Side-chain swaps in a nanobody against a HicB family protein

The nanobody covers a helix, a neighbouring strand and nearby loop residues on its target, a HicB family protein from Frankiaceae. All structures and outcomes here are computed, with no binding measurement behind them.

The target sequence, possibly a single domain, is: MSASPGVAGTARLISMERAARLTAVVTHEGDWYVARALEVEVTSQGASVEESLANLREALELYFEDQPFPVTAADGPIVAPLDIRLSA

The starting nanobody is: QVQLQESGGGLVQPGGSLRLSCAASGSFRSILKMGWYRQDPGKGRELVALIRSDGSTKYAGSVKGRFTISRDNAKNTVYLEMSSLKPEDTAVYYCNALVRLSPNSVTAFWGQGTQVTVSS

A model of the two together, with the target as the first chain:
Amino acid sequence: MSASPGVAGTARLISMERAARLTAVVTHEGDWYVARALEVEVTSQGASVEESLANLREALELYFEDQPFPVTAADGPIVAPLDIRLSA
Amino acid sequence: QVQLQESGGGLVQPGGSLRLSCAASGSFRSILKMGWYRQDPGKGRELVALIRSDGSTKYAGSVKGRFTISRDNAKNTVYLEMSSLKPEDTAVYYCNALVRLSPNSVTAFWGQGTQVTVSS
Repeated sequence: MSASPGVAGTARLISMERAARLTAVVTHEGDWYVARALEVEVTSQGASVEESLANLREALELYFEDQPFPVTAADGPIVAPLDIRLSA
Repeated sequence: QVQLQESGGGLVQPGGSLRLSCAASGSFRSILKMGWYRQDPGKGRELVALIRSDGSTKYAGSVKGRFTISRDNAKNTVYLEMSSLKPEDTAVYYCNALVRLSPNSVTAFWGQGTQVTVSS
């Protein structure tokens, strides 16, 4: 059972919905945007960044509808740019 | 590449029946889930029915008892038998498939949609 902290008096055995946070990366690939989750290997695509993310969100909800969401550390992945030197 | 081809939509009177079909084609290792979503004008898509690789199913409460999802594994095709149709069922119906493309990779694909209109 999942209940919000501070929820008064009424038993809440019914609601098991909870928010979960995942990290997505979007790349522009030809005429499409491909959205990929980092914490699990799930992807989808769309004609815009917004559509690709909406489609990925729906894909993730479908992926997890019949399985537990993996417990992770409080931190998500770290995304960082790297500068490198290449031979000239 | 996976493609989903929907068919079977149309105009029907209240109380009528329709059968939607969605065939998956292309290159993939396995299909984990297939299903149907629908979208009212001006709203997001909502799940109508899904069927999992083990044959188990799930339905939206608004269609339970009236709609039946089924699958023909030999044809990679999912069907939605819709009966006792109501004006509230009017929507564009989208097929969806969650597929495994490689041992570690799952990708969702969507069809282009088929219109269902329930009107007198």

Numbering is sequential along each chain and follows no antibody scheme. The target's helix presents N55, E58, A59, L62, Y63 and E65, with D66 just beyond it, while the strand runs from V42 to Q45, after E41. Every swap is made in the binder, on the running best.

The first candidate carries L50S in CDR2, where leucine rests against the target's L62 and E65. As a result of the swap, predicted affinity decreases sharply. The variant cannot be placed reliably on the target, perhaps because small, polar serine cannot replace leucine's nonpolar surface against the helix.

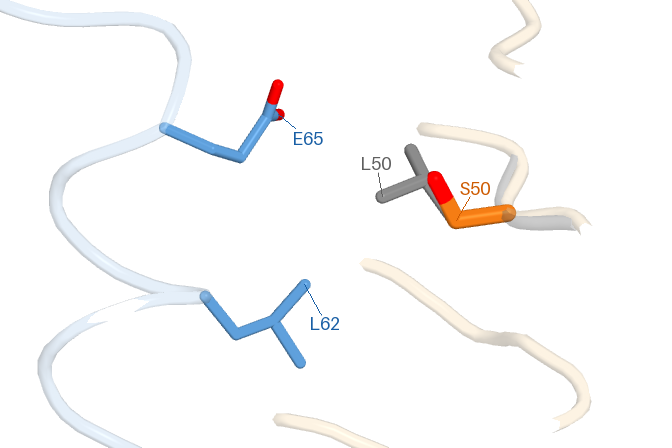
L50S is overlaid on the earlier pose, with the old side chain gray, the new one orange and the target's L62 and E65 blue. The close-ups each come from a single predicted structure, whose polar contacts are dashed; the text goes by what most predictions agree on, which may be fewer bonds.

N96M replaces a CDR3 asparagine that only grazes the target's L62. This variant looks like a better binder than the running best in the model, and is carried forward. Methionine settles against L62, suggesting that a flexible, nonpolar side chain suits this leucine, although other contacts also change.

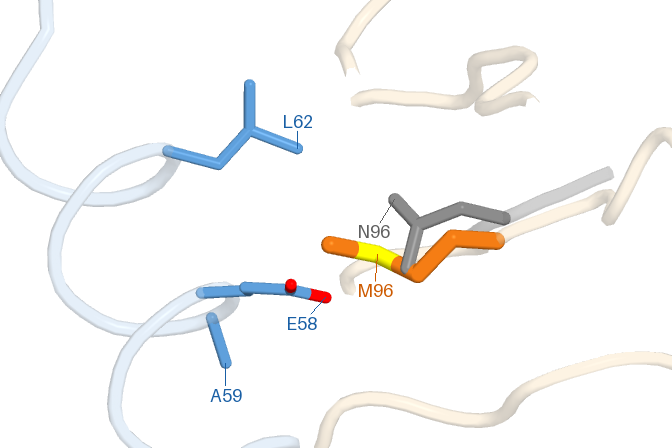
N96M is shown with the target's E58, A59 and L62.

S105A alters a CDR3 serine at the fringe of the target's E41. Predicted binding holds, and the swap is not retained. Alanine is just as marginal a contact, so the hydroxyl probably contributes little.

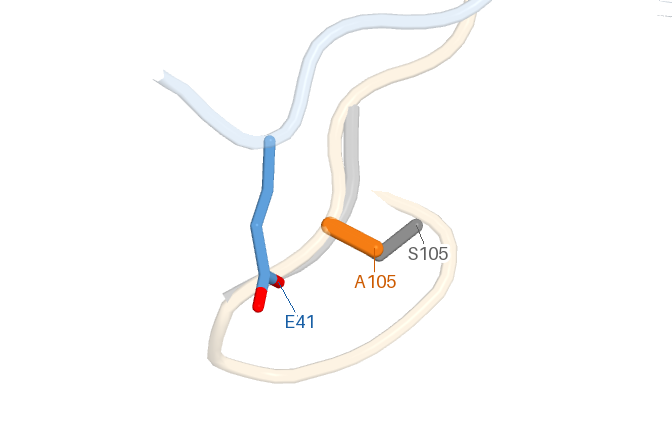
S105A appears beside the target's E41, with the old binder overlaid on the new pose.

In CDR1, L32M exchanges a leucine that brushes the target's Y63. Computed affinity stays about level, so leucine remains. Methionine makes fuller contact with the tyrosine, but to no evident benefit.

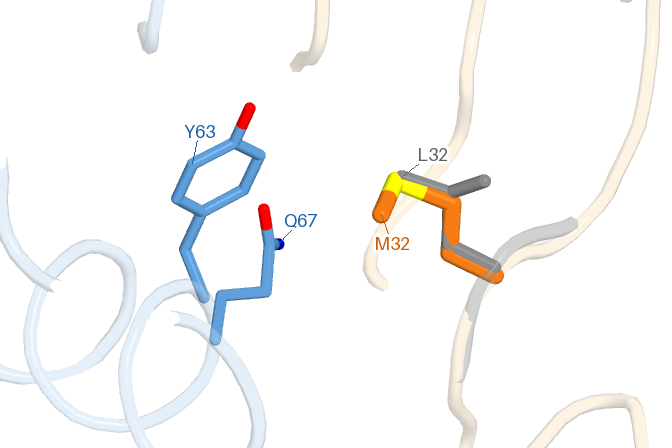
L32M is drawn with the target's Y63 and Q67.

R52L replaces a CDR2 arginine that forms salt bridges with the target's E65 and D66. The variant is predicted to be a far worse binder than the running best. Leucine scarcely reaches D66, and the binder's K33 loses its hydrogen bond to the backbone of the target's Y63. The missing charge is the likely cause, and a salt bridge from the binder's K58 to E65 does not compensate.

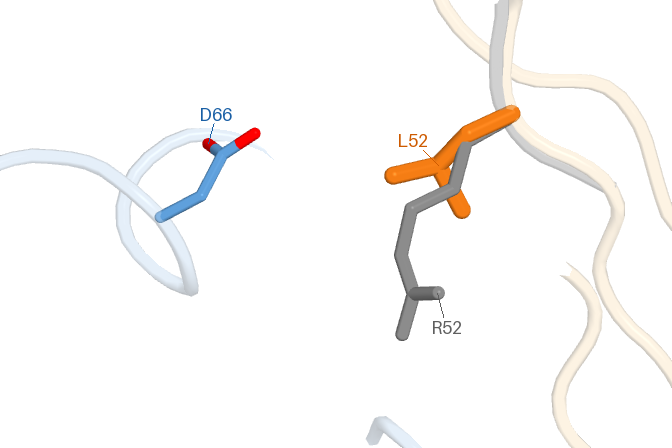
R52L appears beside the target's D66, with the old binder overlaid on the new pose.

M34A shortens a CDR1 methionine that has no persistent contact with the target. Modelled binding improves, and the swap joins N96M in the running best. Alanine only skims the target's L62, but the binder's L32 now meets Y63 and its L98 meets A59 and L62, while its V106 leaves Y63. The benefit may be indirect, with a smaller residue letting the loops settle against the helix.

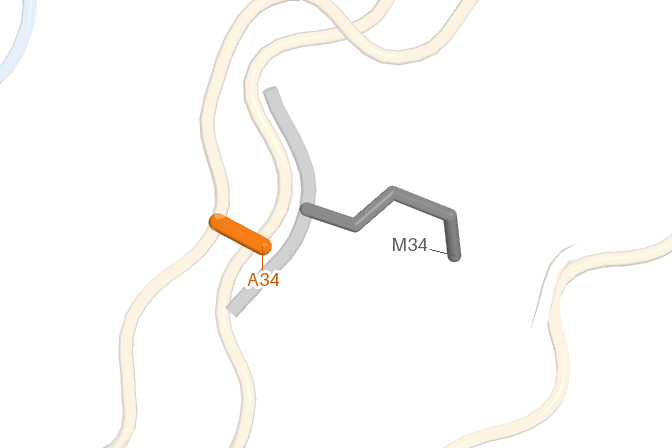
M34A is shown with no target residue near enough to draw.

V106W enlarges a CDR3 valine whose backbone hydrogen-bonds to that of the target's E41 and T43. Expected affinity holds, and valine stays. Tryptophan preserves those bonds and reaches the target's Y63, but the binder's L98 loses A59 and L62, so gain and loss may cancel.

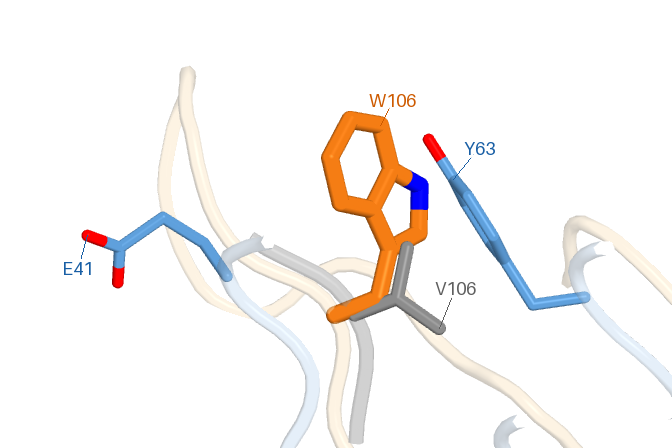
V106W is drawn with the target's E41 and Y63.

M96N restores the original asparagine where methionine lies against the target's L62. In the prediction, this variant looks like a far worse binder than the running best. Contact with L62 fades, the pose shifts, and the binder's R45 loses its hydrogen bond to the target's N55. The reversal supports the inference that nonpolar contact here helps seat the nanobody.

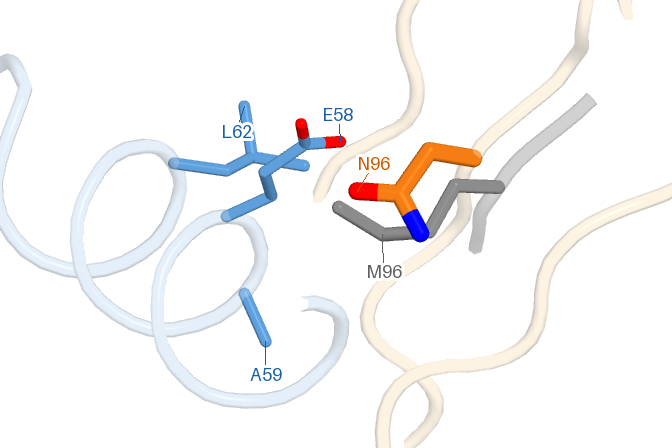
M96N is shown with the target's E58, A59 and L62.

N104D places a negative charge in CDR3, where asparagine lightly touches the target's E41. Predicted binding improves, and this candidate becomes the running best. Aspartate touches E41 just as lightly and shares its charge, so the contacts do not explain the gain.

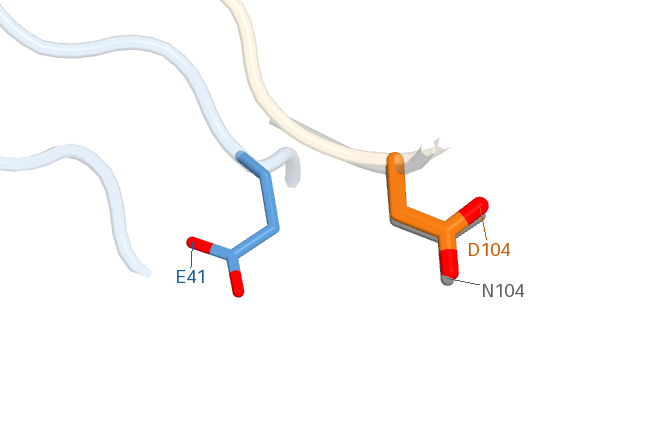
N104D appears beside the target's E41.

R52Q substitutes glutamine for the arginine that pairs with the target's E65 and D66. As a result, computed affinity falls steeply. Glutamine lies against D66 without a salt bridge, and the binder's K33 loses its own bridge to E65. Polarity alone seems a poor substitute for positive charge.

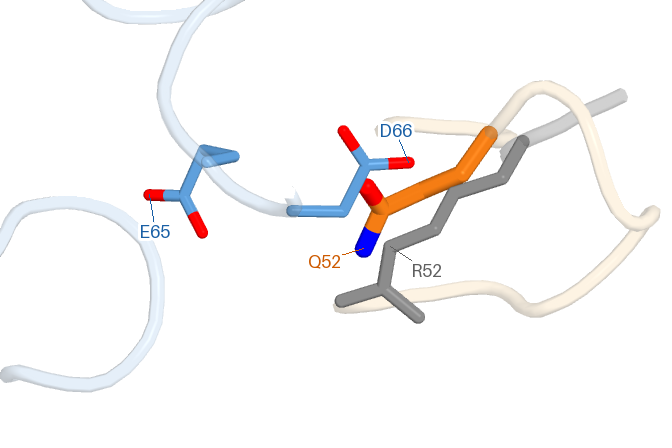
R52Q is drawn with the target's E65 and D66.

K33L changes a CDR1 lysine that forms salt bridges with the target's E65 and D66, leans on L62 and hydrogen-bonds to the backbone of L62 and Y63. The variant is modelled as a much worse binder than the running best. Leucine keeps only the nonpolar contact with L62, which suggests that lysine's charged tip is what matters.

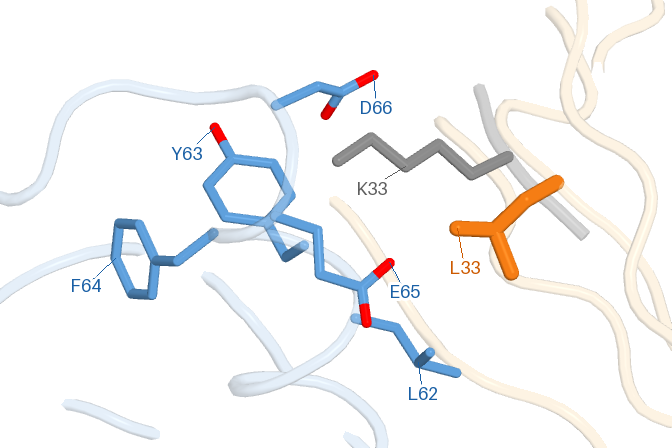
K33L is shown with the target's L62 through D66.

K33I puts a β-branched residue in place of the same lysine, which engages the target's L62, Y63, E65 and D66. Expected binding worsens greatly. Isoleucine retains only L62 and the pose shifts, probably because it too offers no side-chain hydrogen bonds or charge.

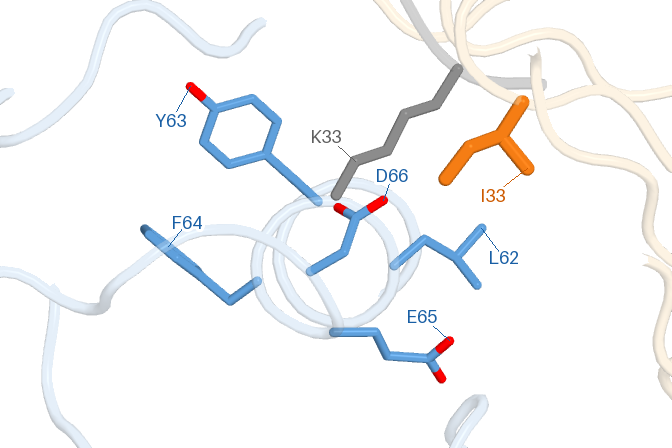
K33I is shown with the target's L62 through D66.

A108T alters a CDR3 alanine whose backbone hydrogen-bonds to the target's T43, S44 and Q45. With this swap, predicted affinity drops sharply. No dependable pose emerges, but threonine's branched side chain may crowd a place where the two backbones must approach closely.

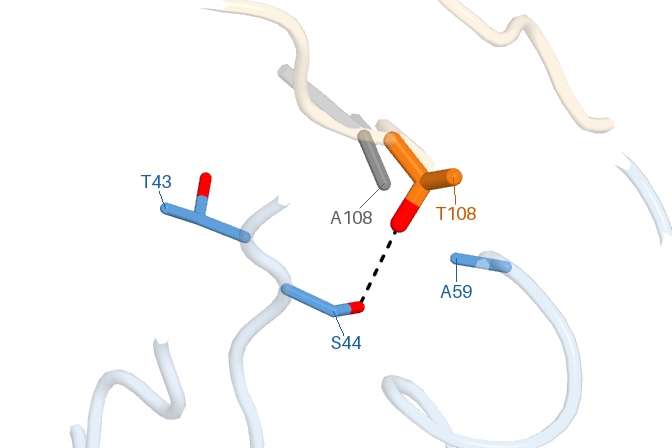
A108T is drawn with the target's T43, S44 and A59.

L32P introduces proline where leucine now rests on the target's Y63. The modelled variant looks like neither a better nor a worse binder than the running best, and is set aside. Proline makes no lasting target contact, implying that this contact with Y63 is dispensable.

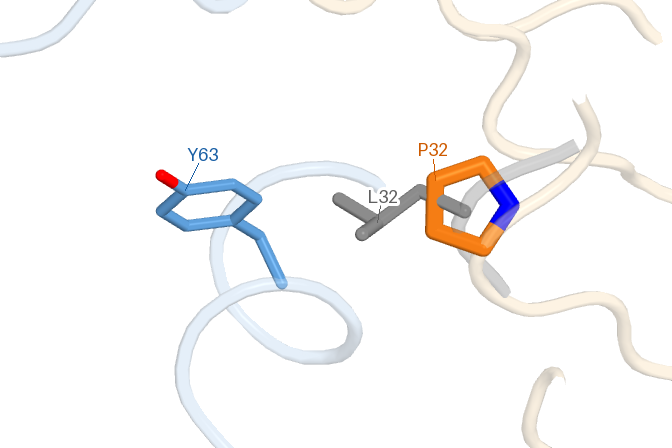
L32P appears with the target's Y63.

R52Y puts tyrosine in place of the arginine bridging to the target's E65 and D66. Computed binding worsens. Tyrosine lies against E65 and hydrogen-bonds to it, which may explain why losing the charge costs less here than with leucine or glutamine.

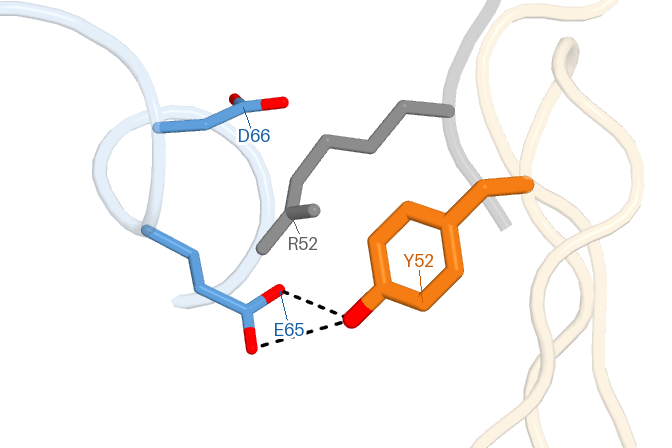
R52Y is drawn with the target's E65 and D66.

K33H gives histidine the place of the lysine that bonds to the target's E65, D66 and helix backbone. As a result, predicted affinity decreases steeply. Histidine touches the target's L62 and hydrogen-bonds to D66, but the salt bridges and backbone bonds disappear, plausibly because it is shorter and mostly neutral.

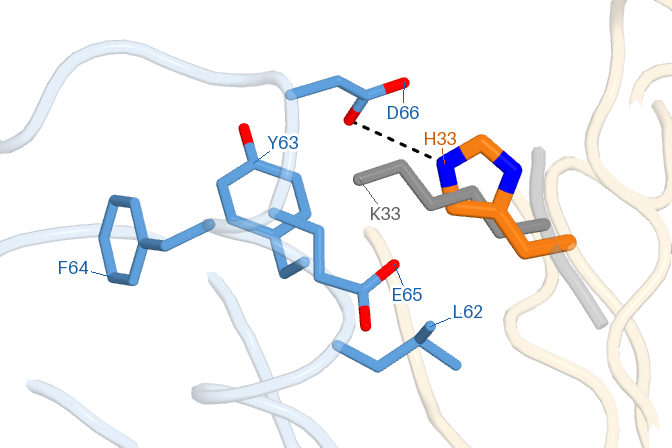
K33H is shown with the target's L62 through D66.

The best design overall combines M34A, N96M and N104D. It is predicted to bind far better than the starting nanobody, with moderate confidence in the modelled interface.

Its sequence is: QVQLQESGGGLVQPGGSLRLSCAASGSFRSILKAGWYRQDPGKGRELVALIRSDGSTKYAGSVKGRFTISRDNAKNTVYLEMSSLKPEDTAVYYCMALVRLSPDSVTAFWGQGTQVTVSS

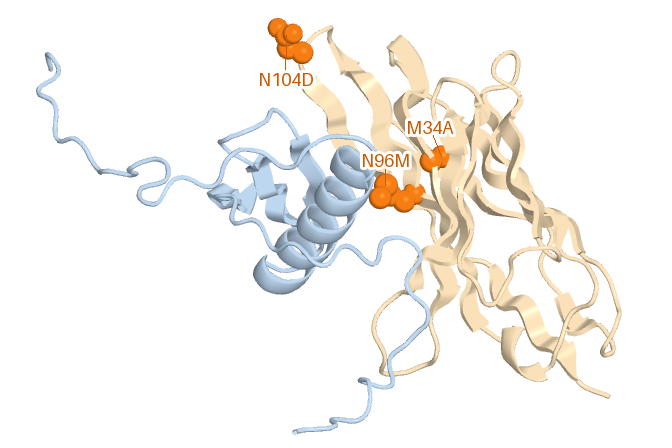
The whole complex shows the target in pale blue and the binder in pale orange, with the side chains from M34A, N96M and N104D as orange spheres.

The predictions favor a binder that meets the target's E65 and D66 with long, positively charged side chains, lysine at 33 and arginine at 52. Around the target's L62 they favor nonpolar contact from the binder's L50 and M96, with a small alanine at 34. The binder's L98, R45 and W110 also engage the helix, though no swap tests them. Along the target's strand, contact comes mainly from the backbone of binder residues 106 and 108, with alanine preferred to threonine at 108. Aspartate is favored at 104 for reasons that remain unclear, while the swaps tried at 32, 105 and 106 make little difference. The changes to avoid, on these predictions, are removing the charge at 33 or 52, placing small polar residues at 50 or 96, and adding a branched side chain at 108.